# A nanobody on the strands of a bacterial cytoskeletal protein

The surface covered by this nanobody was a row of short strands and glycine-containing loops, where acidic side chains lay among small hydrophobic and polar ones. It belonged to a polymer-forming cytoskeletal protein from bacteria.

Target sequence: MANTTIGSSIVIEGEITSQEAVVVQGTVKGKIETSQSVFVENSATVEADVTGESVEVSGNVTGNVDAQTRVEIKAEGSMVGDVKSPRILIADGARYKGSIDMGQ

Starting nanobody: QVQLVESGGGLVQPRGSLRLSCAASGFTAGIRSVSWYRQAPGKEREMVSTIKRFSGETNYSDSVKGRFTISRDNAKNTVYLHMNSLKPEDTAVYYCNAEGFSDSPWGQGTQVTVSS

In silico complex, binder last:
Amino acid sequence: MANTTIGSSIVIEGEITSQEAVVVQGTVKGKIETSQSVFVENSATVEADVTGESVEVSGNVTGNVDAQTRVEIKAEGSMVGDVKSPRILIADGARYKGSIDMGQ
Amino acid sequence: QVQLVESGGGLVQPRGSLRLSCAASGFTAGIRSVSWYRQAPGKEREMVSTIKRFSGETNYSDSVKGRFTISRDNAKNTVYLHMNSLKPEDTAVYYCNAEGFSDSPWGQGTQVTVSS
Repeated sequence: MANTTIGSSIVIEGEITSQEAVVVQGTVKGKIETSQSVFVENSATVEADVTGESVEVSGNVTGNVDAQTRVEIKAEGSMVGDVKSPRILIADGARYKGSIDMGQ
Repeated sequence: QVQLVESGGGLVQPRGSLRLSCAASGFTAGIRSVSWYRQAPGKEREMVSTIKRFSGETNYSDSVKGRFTISRDNAKNTVYLHMNSLKPEDTAVYYCNAEGFSDSPWGQGTQVTVSS
């Protein structure tokens, strides 16, 4: 299973378009769009709108998230933005501010 | 930084129609809604219409309900205001505003003049 990893020392200002899973350990500002899952790891700072099949947040996200199947904000995760996803899981300890549209 | 550019204003006769556009460019991350406002000479800026990004929910001021329609084209990052049955009272500079979580930038405005 192929994925694309943005390492912890990397800073991207721009748009990422992929057909693979995207693992973010560094900094992305702008837009992330993939047909597969997005993983925002503990070390990551994402200031971007994110579109994926599923999105998992363990780091920091500022931006709107559109997921085909689910969004999960882990206990160490922090997100400010609106979410569109049929399912959402916000773990105990996670920080979230925004509105959620579950499509129903 | 998000930049908003309005276009489509002009001179139109009463009962005429006009379509305004608000194009967004730059870092559009985190925009929650886009609104149209207008300001006539000597008056305070007033809300005209709003559209929310994800839900698509729209709201209109009472003075424009049934005459104006807000819509958006996500592929072009553009929001439109379709104005029908225009009246001299609609004469104003029309501004768009993008609401984010920490920043709510404005466009430069486009003049709409409804002449007798």

Every structure and binding outcome here was computed, and none was measured. Each variant was made from the best design so far, called the parent.

## CDR1 and its neighbouring loops

Arg32Tyr with Phe101Asn gave a large predicted loss. In the parent, Arg32 of CDR1 formed a salt bridge with target Asp82 and a hydrogen bond to Ser99, while Phe101 of CDR3 lay against target Val80, Gly81, Asp82 and Gly98. The variant, lacking both the charge and the phenyl ring, could not be placed reliably.

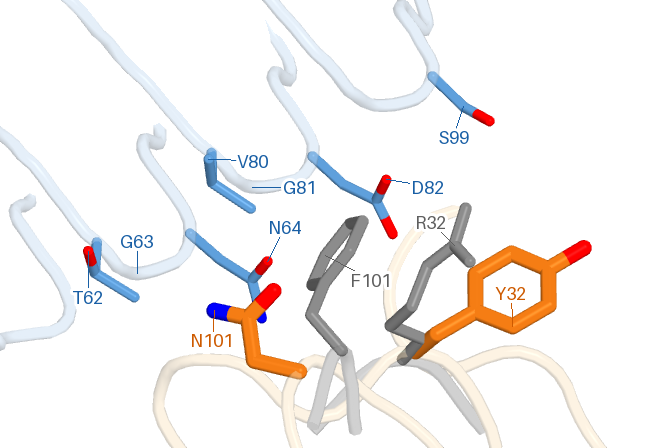
Arg32Tyr and Phe101Asn on the parent's pose, with old side chains gray, new ones orange and target residues, including Val80, Asp82 and Ser99, blue. In every panel, a dashed line is a polar contact in that particular model; the text goes by what most predictions agree on, which may be fewer bonds.

Computed binding also fell sharply with Arg32Leu and Phe101Leu. Leucine kept position 101 hydrophobic, but offered neither a flat ring there nor a charge at 32. Either mutation could have been responsible.

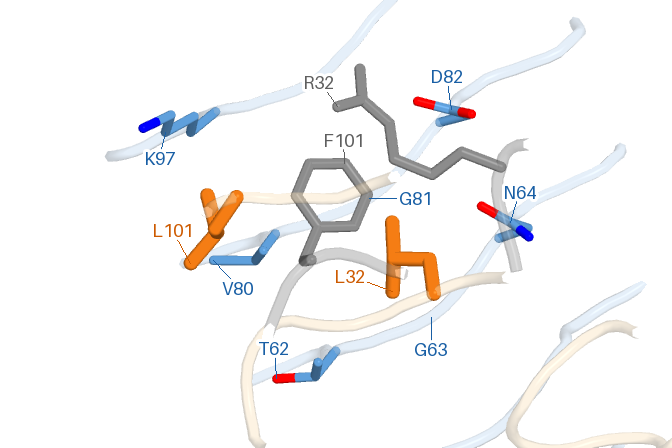
Arg32Leu and Phe101Leu near target Val80, Gly81 and Asp82.

The Ala29Phe, Arg53Ser variant was predicted to bind more weakly. Ala29 had rested on target Ala48, and Arg53 of CDR2 had made a salt bridge with target Asp49. Crowding and the missing charge were both plausible causes, though no dependable pose emerged to separate them.

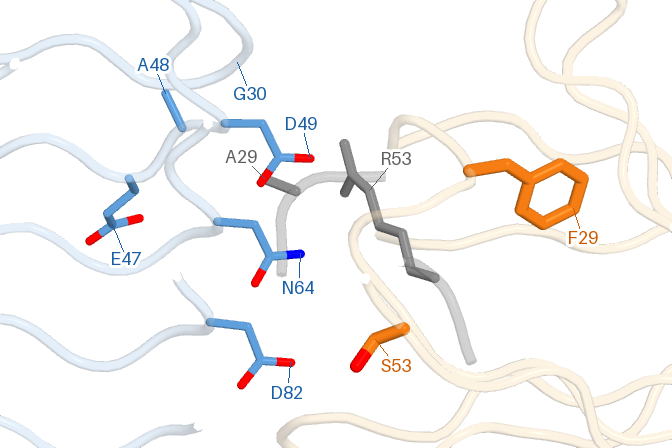
Ala29Phe and Arg53Ser overlaid on the parent's pose beside target Ala48 and Asp49.

Thr28Arg plus Ile31Ser brought a large predicted loss. Thr28 had only grazed target Asp49, while Ile31 made a backbone hydrogen bond to target Asn64. Serine has the same backbone groups, so any harm from that mutation may have come through the shape of the loop.

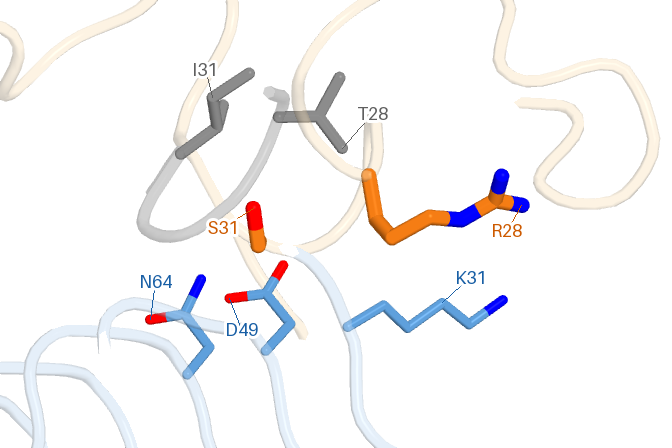
Thr28Arg and Ile31Ser on the parent's pose, with target Lys31, Asp49 and Asn64.

With Arg53Ser alone, computed binding went down. Short, neutral serine could not reproduce the salt bridge to target Asp49, which suggested that the pairing helped in this particular parent.

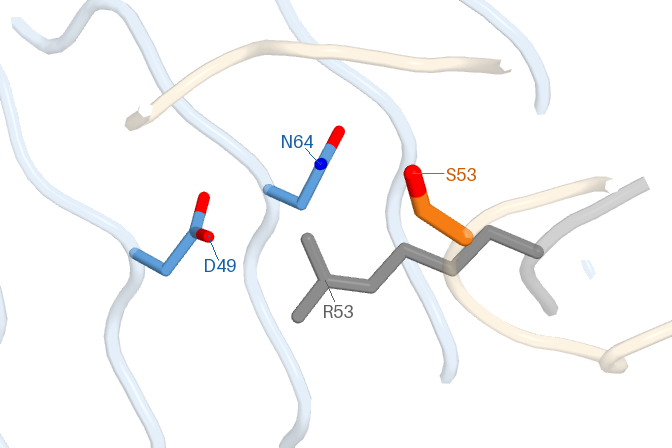
Arg53Ser beside target Asp49 and Asn64.

Arg32Trp, another single mutation, was predicted to bind far more weakly. This isolated the arginine's importance. Tryptophan is bulky and uncharged, and probably could not replace a side chain that engaged target Asp82 and Ser99 at once.

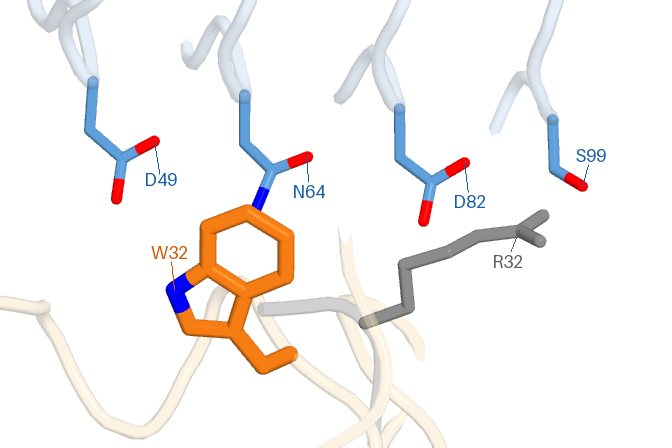
Arg32Trp superimposed on the parent's pose near target Asp82 and Ser99.

Gly30Tyr with Ile31Tyr sent computed binding steeply down. These binder positions had made backbone hydrogen bonds to target Asp49 and Asn64, respectively. Such bonds need a close approach, which two large rings may have prevented.

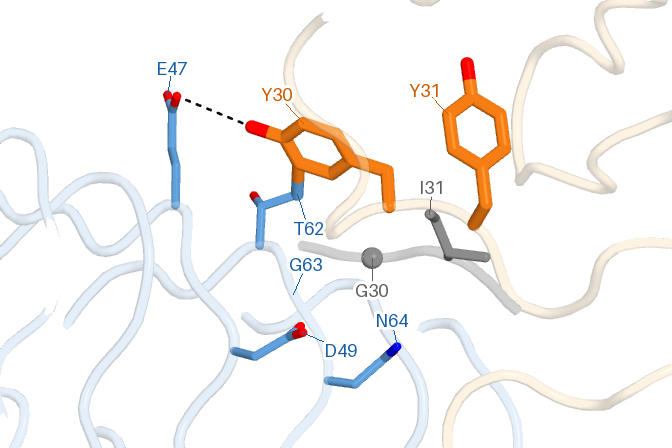
Gly30Tyr and Ile31Tyr with target Glu47, Asp49 and Asn64.

## CDR2 and the rim of the site

Phe54His produced a large predicted loss. The parent's Phe54 had spread across target Asn64, Val65, Asp66, Asp82, Val83 and Lys84. Despite the charges in that patch, its backbone and side-chain carbons may have suited a nonpolar partner better than histidine.

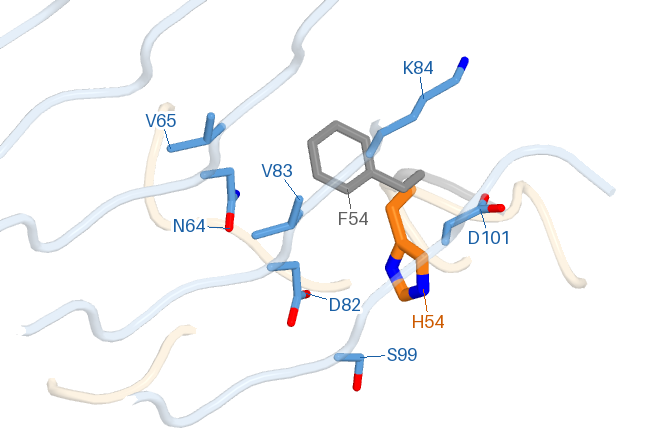
Phe54His on the parent's pose, among target Asn64, Val65, Asp82, Val83 and Lys84.

Combining Phe27Pro with Arg53Lys lowered predicted binding greatly. Phe27 of CDR1 had touched the target's Glu13 and Gly30, and proline both removed its ring and constrained the backbone. Lysine kept the charge that had paired with target Asp49, but with a different reach. Their effects could not be separated.

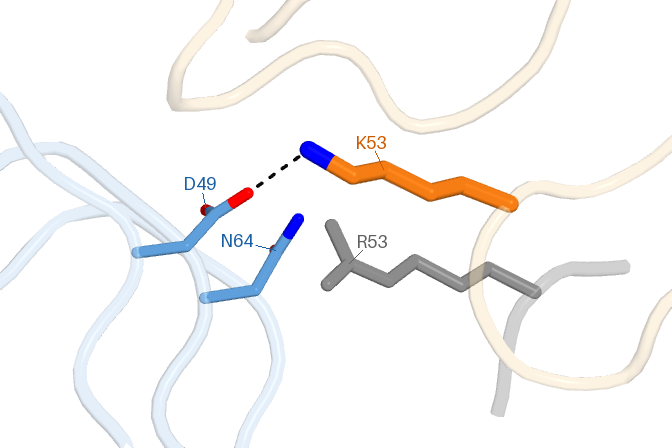
Arg53Lys near target Asp49 and Asn64.

Ser33Ala with Asp103Ser gave a predicted gain and became the new parent. Neither position, in CDR1 and CDR3 respectively, held a lasting target contact before or after. Elsewhere, binder Phe27 traded its contact with target Gly30 for one with Glu47. The contacts offered no clear explanation, although shedding a negative charge may have helped against an acidic surface.

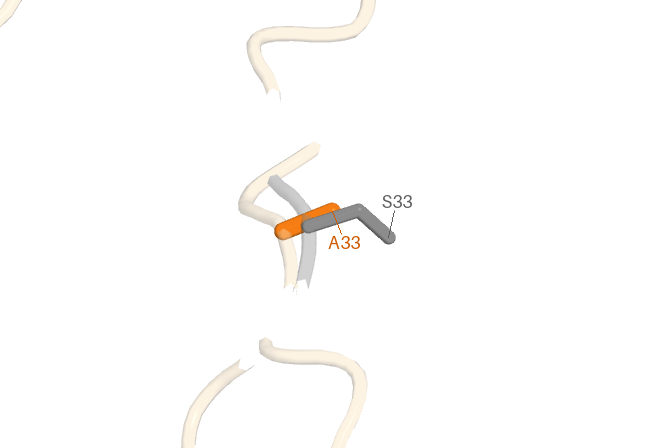
Ser33Ala, with no target residue near enough to be drawn.

## The loops around target Asn64 and Asp82

On this new parent, Thr28Ile, Ala29Gly and Phe54Leu together caused a large predicted loss. Thr28 had hardly met the target, but glycine removed the methyl group resting on target Ala48, and leucine reshaped the broad CDR2 contact. With three mutations and no trustworthy pose, leucine could not be judged alone.

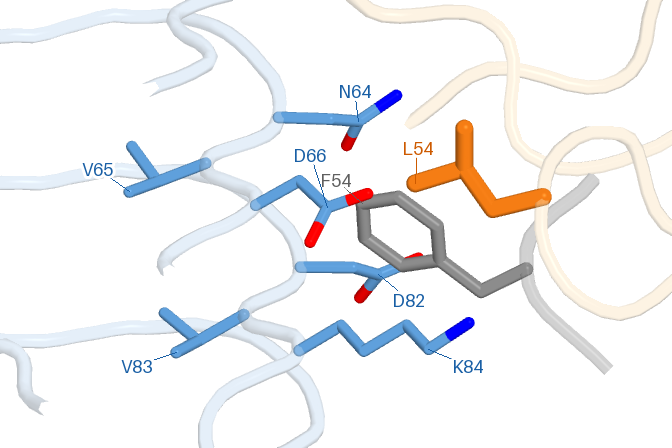
Phe54Leu overlaid on the parent's pose near target Asn64, Asp66, Asp82 and Lys84.

A variant carrying Ala29Lys, Arg32Tyr and Phe101Asn was predicted to bind much more weakly. It again gave up the salt bridge to target Asp82 and the ring over Val80 and Gly81, while putting a long side chain where alanine had met target Ala48. The improved parent evidently could not absorb this combination.

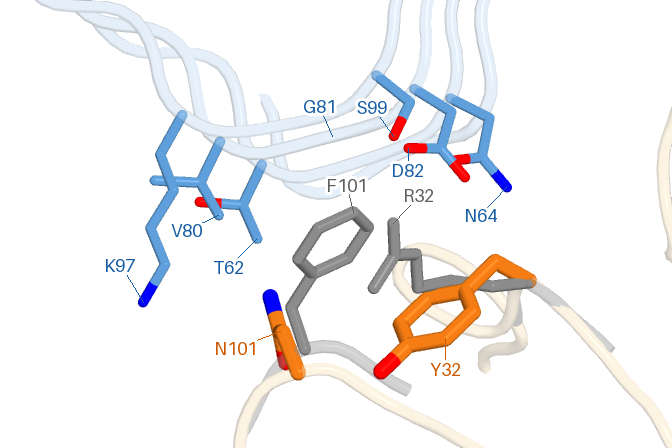
Arg32Tyr and Phe101Asn on the parent's pose, with target Val80, Asp82, Lys97 and Ser99.

Computed binding went up with Phe54Ile, which was carried forward. Isoleucine covered less of the target, keeping Asp66, Asp82 and Lys84, while binder Phe101 gained a contact with target Lys97. An aromatic ring was therefore unnecessary at 54. A compact, branched hydrophobe may have let the loops settle better while keeping the nonpolar character that histidine lacked.

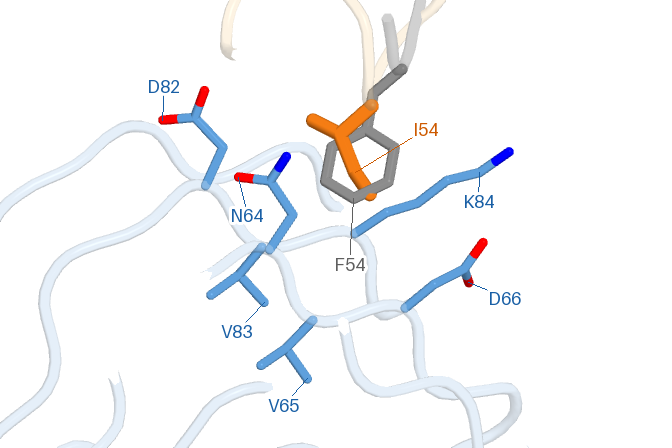
Phe54Ile beside target Asn64, Asp66, Asp82 and Lys84.

Ala33Ser, Arg53Ser and Ser55Gly together yielded a predicted gain, and this variant became the parent. The restored Ser33 still had no persistent target contact. Ser53 lost the salt bridge to target Asp49 and only brushed Asn64. Binder position 55 gave up its contact with target Asp101 for a faint one with Lys84, and Ile54 now lay against target Asn64.

Arg53Ser alone had been a predicted loss, so the value of that salt bridge apparently depended on its surroundings. Smaller, more flexible neighbours may have helped seat Ile54, but no single mutation could be credited.

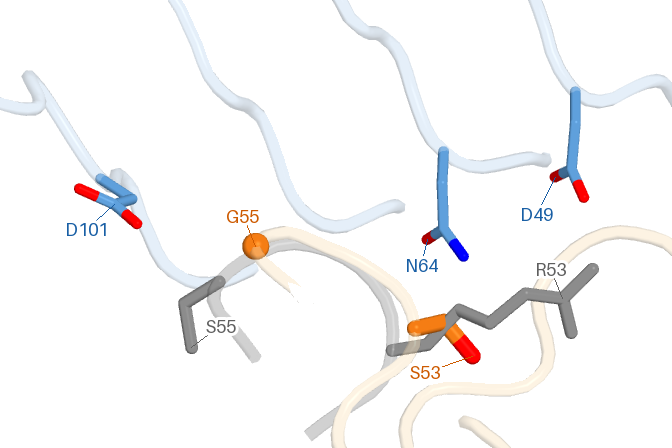
Arg53Ser and Ser55Gly with target Asp49, Asn64 and Asp101.

## From CDR2 across to CDR3

Ile54Phe paired with Phe101Ala led to a large predicted loss. The first mutation undid an earlier gain, and the second left only a methyl group where a ring had covered target Val80, Gly81, Asp82, Lys97 and Gly98. Glycines leave flat backbone exposed, a natural resting place for an aromatic ring, so both mutations may have contributed.

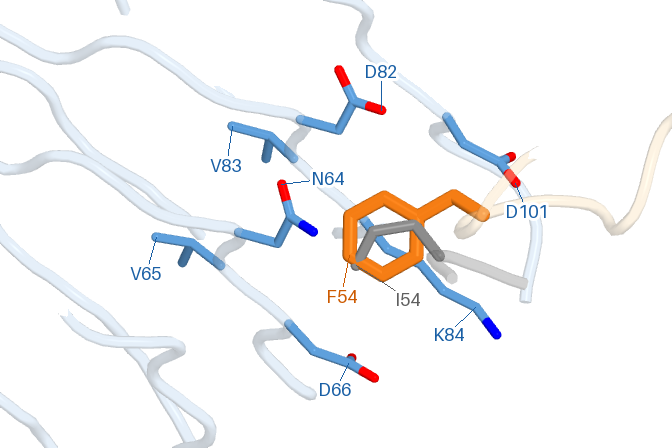
Ile54Phe near target Asn64, Asp82 and Lys84.

Ser103Asp by itself drove computed binding far down, and the parent was kept. Ser103 had no stable target contact and the variant had no reliable pose, so contacts did not explain the result. Longer-range repulsion from the acidic target or an altered CDR3 shape might have. Either would fit the earlier gain when this aspartate was removed.

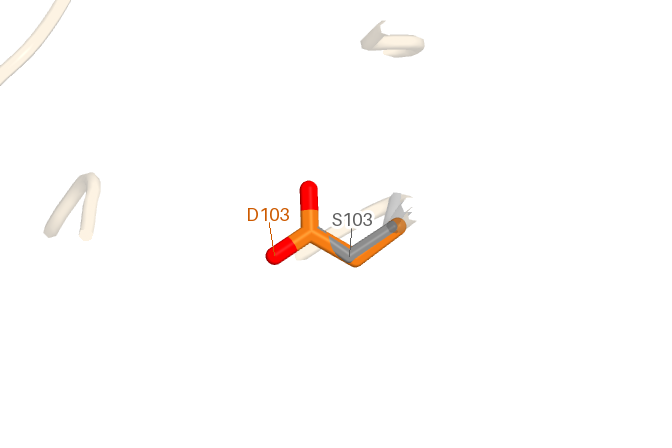
Ser103Asp on the parent's pose, with no target residue close enough to be drawn.

## The interface as a whole

The best design carried Arg53Ser, Phe54Ile, Ser55Gly and Asp103Ser. It was predicted to bind far more tightly than the starting nanobody, although confidence in its modelled interface was only moderate.

Final nanobody: QVQLVESGGGLVQPRGSLRLSCAASGFTAGIRSVSWYRQAPGKEREMVSTIKSIGGETNYSDSVKGRFTISRDNAKNTVYLHMNSLKPEDTAVYYCNAEGFSSSPWGQGTQVTVSS

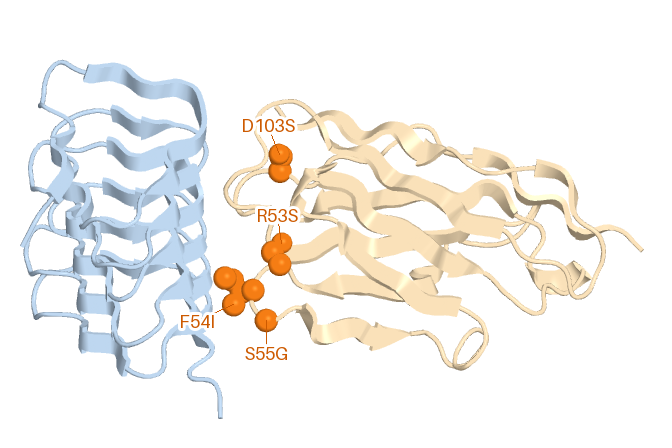
The final complex, with the target pale blue, the binder pale orange and side chains that differ from the start as orange spheres.

The predictions favored an interface carried by binder positions 32, 54 and 101. They preferred arginine at 32, paired with target Asp82 and Ser99, and nonpolar isoleucine at 54, against target Asn64, Asp82 and Lys84. Phenylalanine at 101 appeared to suit the patch around target Gly81 and Gly98, although it was never mutated alone.

They also favored leaving the front of CDR1 intact, with Phe27 on target Glu47, small residues at 29 and 30, and backbone hydrogen bonds from Gly30 and Ile31 to target Asp49 and Asn64. That evidence likewise came from combined mutations. Small residues at 53 and 55 did well together beside Ile54, even without the salt bridge to the target. The clearest things to avoid were a bulky neutral residue at 32, histidine at 54 and aspartate at 103, a position that mattered to predicted binding without any steady contact of its own.